Side-chain choices in a minibinder for a bacterial hydrolase

The target, a bacterial hydrolase: MLSLTPQNSIIALIDWQERLAAAMPPQVHARNLERTAVLLRAARLLEIPVLVTEQYPKGLGPTVPELREHLPPEVEPVAKLQFSAARVPDFAGALTTSGRSHVVVVGMEAHVCVYQTARSLAEDEYAVHVPLNAVVSRHREDYMAAVGLYRQLGAVTTSVETVVFDWLRRAGTESFKTISGYLR

The starting binder, 66 residues long: QGELSEEAEEEFERRMEEFDKLFDAVEKKEKSSKDDDDDDDAKELIREAISAFFSAAADYQQLQSR

Structure prediction before any mutation:
């Protein structure tokens, strides 16, 4: 289903970790980091839950502070060795408990953990949305392959602004005024 | 996260120690240099370290399937 609402949505923030980020193309990472921060700020205002994963944080480090600062303090990242977050029991349990049917998947790498998570979620009949300016890979060719795979999965390939405007529905509300300032 | 043999866990931990040492050495080189050529070398080494990390993770998962 294409329509996102604050009530049907949950964000999966996948492996946006310091040492992995260091391997990304710097200009792409900076742009997509800024867009992802906007998404999290909008979610915070609209009370949309966020699940966070970290791939082997002993090696790859923690979630970058630029995103962590926009999360509620009680959010604890789920550490994993599996590539698909949806195959990790603590993640899967939290997702089920949320009662949310639409998962906005963001993170790194677009073609590894993001793709495998999106694939698992689609198999589990979640409505998957992937904002293409909130995912990153080390190499352009892998990123472009991932975009094609998301479409083959039946995931909605979208953008941060598209997701946020889906949530907001109309101009003129206080939330719209605040969040539209983040988007500029 | 599954149960793995002690041999698979030891090999994974050994490769993670090598990854950590490589990444630390690259971070020190990056911080001590202002040269653009050194910057490009450091970024390539970081990417190689990340590739080695995922290779180790994939091998670890392969051993789980046996």
């Amino acid at each position: 289903m294409l329509s996102l609402t604050p009530q049907n949505s949950i964000i999966a923030l996948i492996d946006w970790q310091e040492r992995l980020a260091a391997a990304m193309p710097p200009q792409v990472h900076a742009r997509n980091l800024e867009r992802t921060a906007v998404l999290l700020r909008a979610a915070r205002l609209l009370e949309i839950p966020v699940l966070v994963t970290e791939q082997y944080p002993k090696g790859l480090g923690p979630t970058v502070p630029e995103l962590r600062e926009h999360l509620p303090p009680e959010v604890e990242p789920v550490a994993k060795l599996q590539f698909s977050a949806a195959r990790v029991p603590d993640f899967a349990g939290a997702l089920t408990t949320s009662g949310r049917s639409h998962v906005v998947v963001v993170g790194m790498e677009a073609h590894v953990c993001v793709y495998q998570t999106a694939r698992s979620l689609a198999e589990d009949e979640y409505a998957v949305h992937v904002p293409l300016n909130a995912v990153v890979s080390r190499h352009r060719e892998d990123y472009m392959a991932a975009v094609g795979l998301y479409r083959q999965l039946g995931a909605v390939t979208t953008s941060v602004e598209t997701v946020v405007f889906d949530w907001l529905r109309r101009a003129g509300t206080e939330s719209f005024k605040t969040i539209s300032g983040y988007l500029r | 996260q599954g149960e793995l043999s002690e041999e698979a866990e030891e090999e994974f931990e050994r490769r993670m120690e090598e990854f950590d040492k490589l990444f630390d050495a690259v971070e020190k080189k990056e911080k001590s240099s202002k040269d653009d050529d050194d910057d490009d070398d450091a970024k390539e080494l970081i990417r190689e370290a990340i590739s080695a990390f995922f290779s180790a993770a994939a091998d670890y998962q392969q051993l789980q399937s046996r």

The binder meets the target with two helices. The first places Phe12, Met16 and Phe19 against the target's Tyr56, Gly59, Leu60 and Leu81, and surrounds target Arg19 with Asp20, Phe23 and Asp24. The second, from Ile46 to Gln61, runs past the target's helical Leu20, Ala22 and Ala23 and its loop residue Arg138, then on to Leu81 and Phe83 in another loop.

Every structure and binding effect here is computed, and none is measured. Each candidate is made from the running best and compared with it, beginning with the starting binder.

Candidate 1. What happens when the binder takes Gln1→Lys and Phe53→His together? Gln1, in a terminal loop, has no steady contact with the target, while Phe53, in the second helix, rests against target Gln55, Tyr56 and Leu60.

Prediction: The pair is predicted to impair binding and is dropped. The complex cannot be modelled with confidence, so no new contacts can be described. A smaller, more polar ring probably suits the Tyr56 and Leu60 patch of the target poorly, though neither substitution is tried alone.

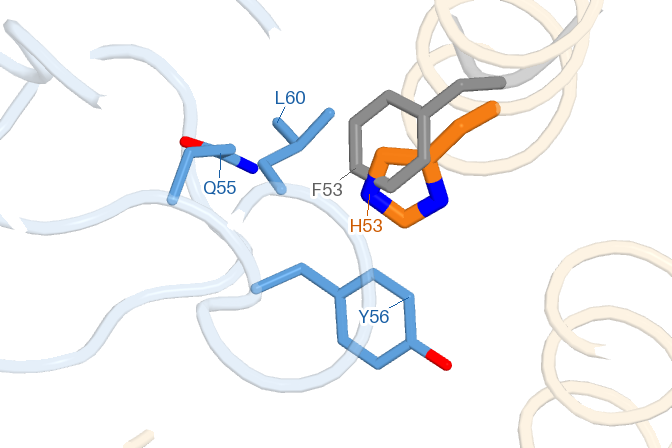
Phe53→His beside target Gln55, Tyr56 and Leu60, with the old side chain gray, the new one orange and target residues blue, as in all the close-ups. Only one of the repeated predictions is pictured each time, with dashes for its possible hydrogen bonds; the text counts only contacts that most of the models share.

Candidate 2. How does Lys43→Leu fare? The lysine, in the binder's second helix, only grazes target Pro26.

Prediction: This candidate is predicted to bind more tightly and becomes the running best. Leu43 settles against target Ala23, although binder Gln61 loses touch with target Phe83. An alanine methyl offers nothing to a charged amine, so a hydrophobic neighbour likely makes better use of it.

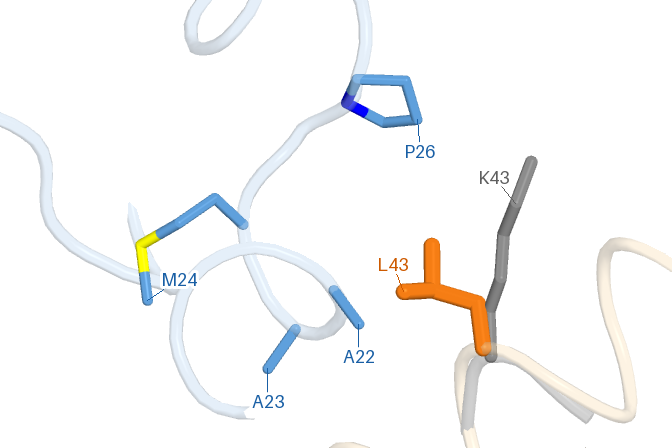
Lys43→Leu with target Ala22, Ala23, Met24 and Pro26.

Candidate 3. What does Gln61→Asn do? Late in the second helix, the glutamine hydrogen-bonds to the backbone of target Leu81 and leans on target Gln82.

Prediction: The substitution is predicted to improve binding and is carried forward. Asn61 keeps the hydrogen bond and gives up the Gln82 contact. A shorter amide may make the same bond with less flexibility to lose.

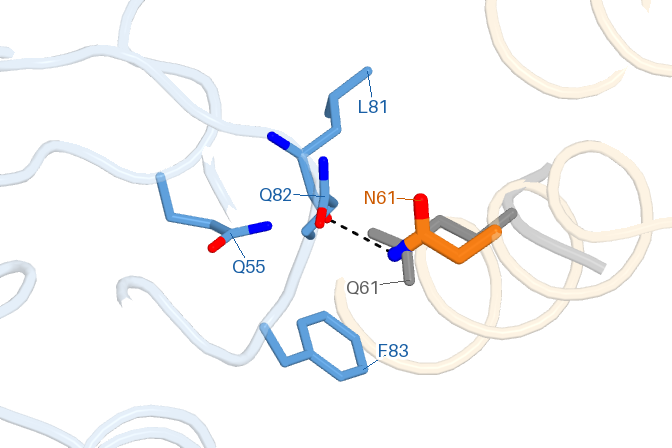
Gln61→Asn with target Gln55, Leu81, Gln82 and Phe83.

Candidate 4. What follows from Asp20→Glu with Ile46→Leu? Binder Asp20, in the first helix, forms a salt bridge with target Arg19, and binder Ile46, in the second, lies against target Ala22 and Ala23.

Prediction: The result is a poorer predicted binder, so neither substitution stays. Both new residues keep the old partners, and the backbone of binder Arg47 gains a hydrogen bond to target Arg138. However, binder Asp24 loses its salt bridge to target Arg19, and binder Ile50 slips off target Ala23. Even conservative changes may disturb their neighbours, though the cost cannot be assigned to either one.

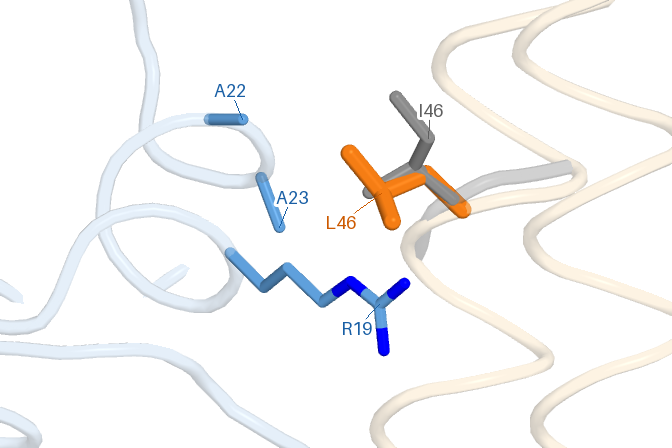
Ile46→Leu with target Arg19, Ala22 and Ala23.

Candidate 5. How do Lys28→Glu and Arg47→Gln play out? Lys28, in the binder's first helix, has no lasting target contact. Arg47, in the second, lies against target Ala23 and Arg138 and hydrogen-bonds to the backbone of each.

Prediction: Together they are predicted to boost binding, and both join the running best. Glu28 stays clear of the target. Gln47 touches both target residues, keeps the bond to the Ala23 backbone, and bonds to Arg138 through its own backbone. Removing a positive charge beside the target's arginine plausibly eases repulsion, but Glu28 also shifts the binder's charge and may contribute.

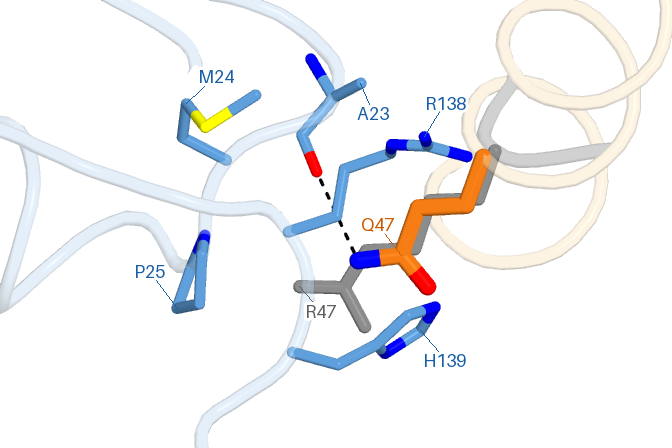
Arg47→Gln with target Ala23, Met24, Pro25, Arg138 and His139.

Candidate 6. What is the effect of Asp20→Asn? This is the binder aspartate that forms a salt bridge with target Arg19.

Prediction: Predicted binding is essentially unchanged, and Asp20 stays. Asn20 hydrogen-bonds to the same arginine, while binder Glu27 picks up a salt bridge to it. The nearby acid may compensate for the missing charge.

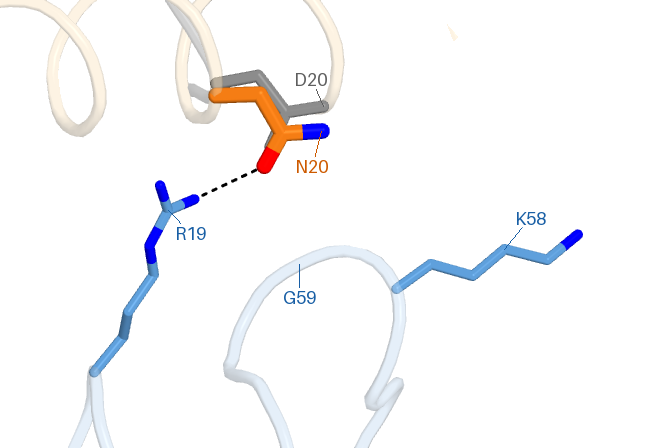
Asp20→Asn with target Arg19, Lys58 and Gly59.

Candidate 7. What comes of Glu13→Lys with Gln47→Arg? Glu13, in the first helix, makes no steady target contact. Gln47 touches and hydrogen-bonds with target Ala23 and Arg138.

Prediction: This candidate is predicted to bind more weakly and is set aside. Lys13 finds no partner, Arg47 recovers its bonds to both target backbones, and binder Ser51 gains a hydrogen bond to target Arg138. Added positive charge may outweigh those bonds. That agrees with candidate 5, although both comparisons include a second charge change.

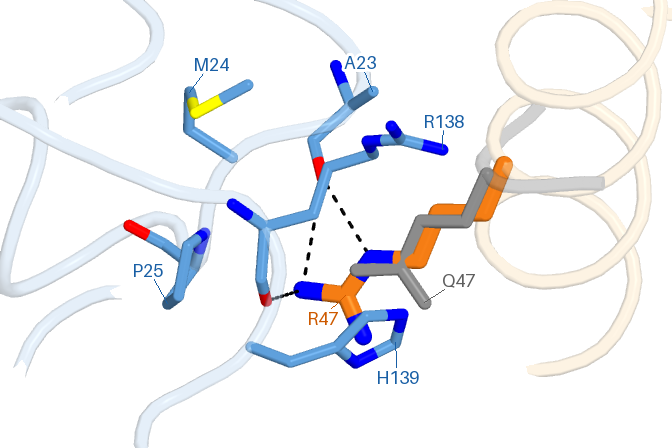
Gln47→Arg with target Ala23, Met24, Pro25, Arg138 and His139.

Candidate 8. How does the binder respond to Gln47→Leu? The glutamine lies against target Ala23 and Arg138, and its side chain bonds to the Ala23 backbone.

Prediction: Leucine is predicted to diminish binding sharply, and Gln47 stays. No reliable arrangement of the complex emerges. Glutamine and arginine can both donate a side-chain hydrogen bond to the target backbone, whereas leucine cannot, which suggests that this position needs a polar donor.

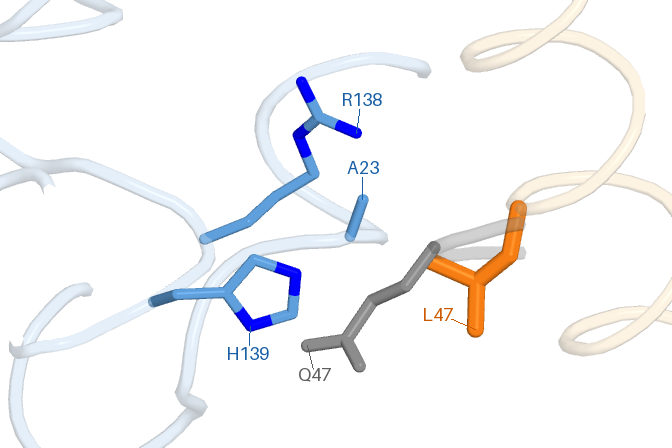
Gln47→Leu with target Ala23, Arg138 and His139.

Candidate 9. What does Met16→Tyr bring? The methionine, in the binder's first helix, rests on target Tyr56.

Prediction: Tyrosine is predicted to impair binding and is not kept. It touches target Tyr56, Lys58 and Gly59 and hydrogen-bonds to the Lys58 backbone, while binder Phe54 gains contact with target Gln55. These added contacts do not explain the outcome. Perhaps the rigid ring fits less easily than flexible methionine.

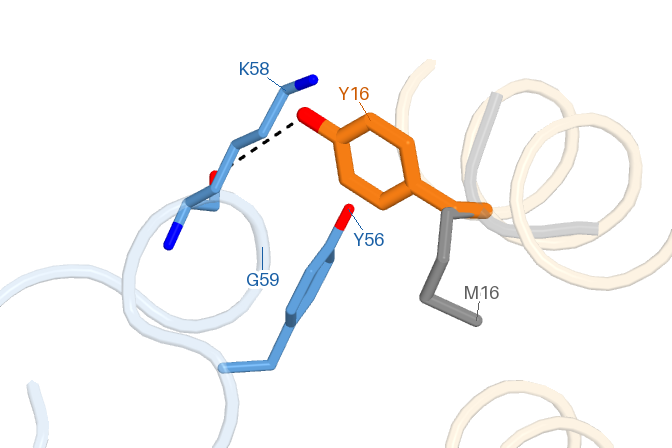
Met16→Tyr with target Tyr56, Lys58 and Gly59.

Candidate 10. What happens with Ile46→Lys? The binder's isoleucine sits against target Ala22 and Ala23.

Prediction: The candidate is a better predicted binder and takes over as the running best. Lys46 touches the same alanines, presumably with its hydrocarbon stem, and binder Glu27 forms a salt bridge with target Arg19. Lysine may cover this shallow surface while leaving its charge in water. The new bridge could help, but it also appears in candidate 6 without a net gain.

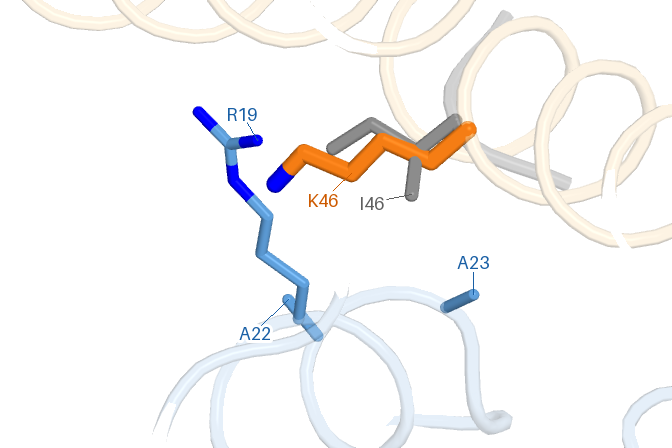
Ile46→Lys with target Arg19, Ala22 and Ala23.

Candidate 11. Where does Glu27→Phe lead? This first-helix glutamate now has a salt bridge to target Arg19.

Prediction: The substitution is predicted to diminish binding, so Glu27 remains. Phe27 lies against target Arg19 and Ala22, and binder Asp20 gains a hydrogen bond to target Tyr56 and a salt bridge to target Lys58. Meanwhile, binder Phe12 leaves target Tyr56, and binder Phe19 leaves target Gly59 and Leu60. The ring seems to cost both an ion pair and hydrophobic contact farther along the helix.

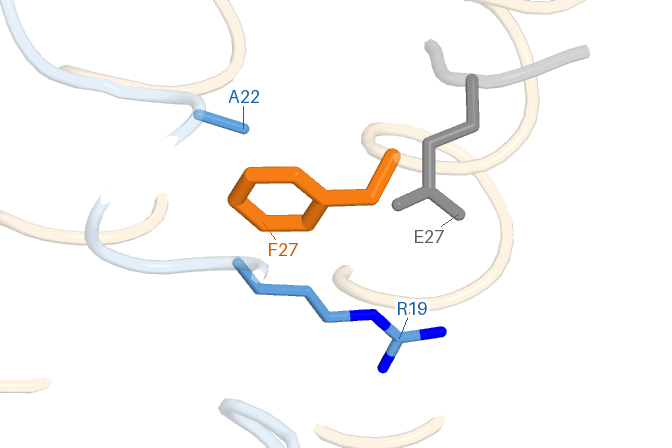
Glu27→Phe with target Arg19 and Ala22.

Candidate 12. How do Phe23→Met and Ile50→Phe fare together? Binder Phe23, in the first helix, leans on target Arg19. Binder Ile50, in the second, touches target Leu20 and Arg138.

Prediction: The pair is predicted to improve binding, and both are carried forward. Met23 stays on target Arg19, while Phe50 spans target Arg19, Leu20, Ala23, Leu60 and Arg138. Binder Gln47 also reaches target His139, though binder Phe19 loses target Gly59. The larger ring probably fills a hollow, perhaps with methionine making room, but their effects cannot be separated.

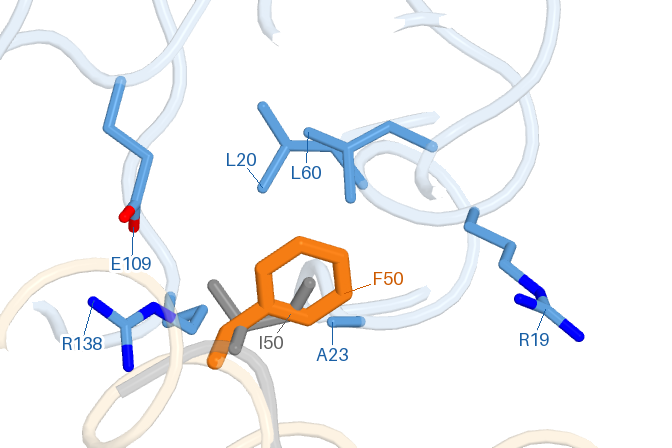
Ile50→Phe with target Arg19, Leu20, Ala23, Leu60, Glu109 and Arg138.

Candidate 13. What does Asp39→Lys do? The aspartate lies early in the binder's second helix, without a steady target contact.

Prediction: The candidate is predicted to bind about as tightly as the running best and is not adopted. Lys39 also finds no partner, so the reversed charge is probably too distant to matter.

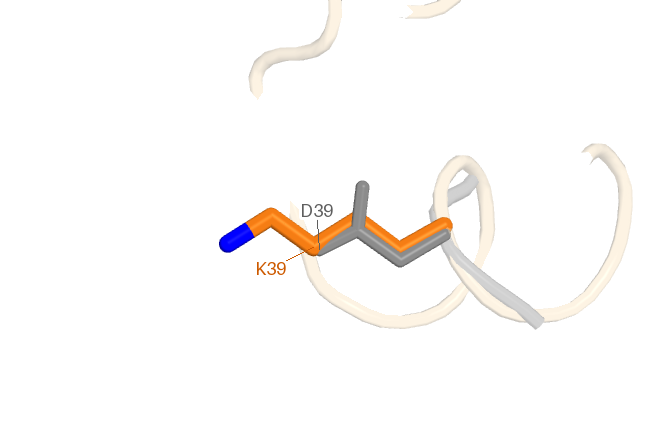
Asp39→Lys, with no target residue near enough to draw.

Candidate 14. What follows from Leu22→Arg with Ser65→Ala? These binder residues sit in the first and second helices respectively, and neither holds a contact with the target.

Prediction: There is little change in predicted binding, and the running best stands. Neither replacement engages the target, which likely explains the result.

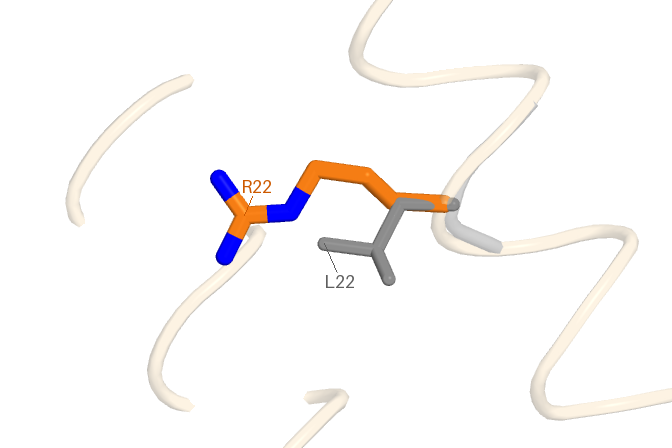
Leu22→Arg, with no target residue close enough to show.

Candidate 15. How does Asp41→Glu fare? This second-helix aspartate has no regular partner on the target.

Prediction: Predicted binding holds level, and Asp41 is retained. Glutamate keeps the charge, and its extra length brings no contact.

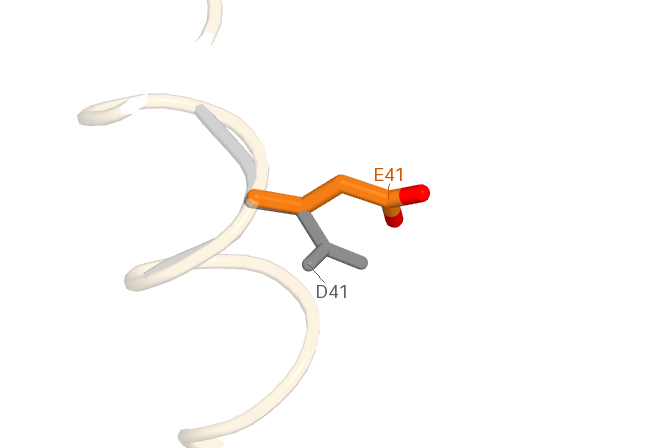
Asp41→Glu, with no target residue within drawing range.

Candidate 16. What comes of Asp35→Ser with Ser55→Ala? Asp35 lies in the loop between the binder's helices and Ser55 in its second helix, both without steady target contacts.

Prediction: The pair leaves predicted binding much as it is and is not kept. Both new residues stay off the target. Alanine generally favors helices, but no benefit shows here.

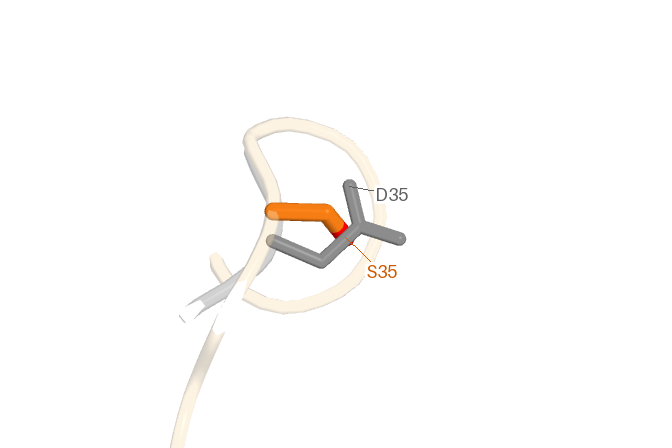
Asp35→Ser, with no target residue nearby to draw.

The overall best is candidate 12, which carries Phe23→Met, Lys28→Glu, Lys43→Leu, Ile46→Lys, Arg47→Gln, Ile50→Phe and Gln61→Asn. It is a far better predicted binder than the start, and its interface is modelled with confidence.

Its sequence: QGELSEEAEEEFERRMEEFDKLMDAVEEKEKSSKDDDDDDDALELKQEAFSAFFSAAADYNQLQSR

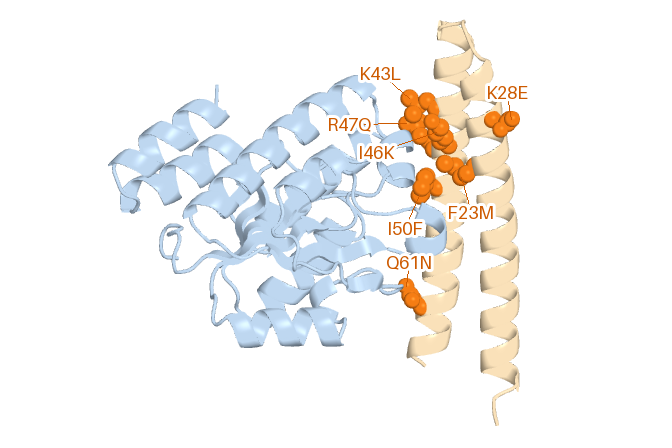
The whole final complex, with the target pale blue, the binder pale orange and the side chains that differ from the start as orange spheres.

The predictions favor a hydrophobic centre on the binder's second helix. Phe50 sits among target Leu20, Ala23 and Leu60, Phe53 against target Tyr56 and Leu60, and Phe54 against target Leu20, Phe83 and Val112. Binder Phe12, Met16, Phe19, Ala57, Ala58 and Tyr60 extend this surface, though of these only Met16 is varied. Near target Ala23, the favored binder residues are leucine at 43 and lysine at 46.

Around that centre, the predictions favor specific polar partners: a neutral hydrogen-bond donor at binder position 47, Ser51 beside target Arg138, and a short amide at 61 for the backbone of target Leu81. Target Arg19 is met by binder Met23 and the acids Asp20, Asp24 and Glu27, with asparagine tolerated at 20.

Above all, the predictions argue against leucine at binder position 47, and also against aromatic rings at 16 and 27. Histidine at 53, arginine at 47, and glutamate at 20 with leucine at 46 are suspect, but each is judged only as part of a pair. The substitutions tried at binder positions 22, 35, 39, 41, 55 and 65, which make no steady contact with the target, offer no predicted gain.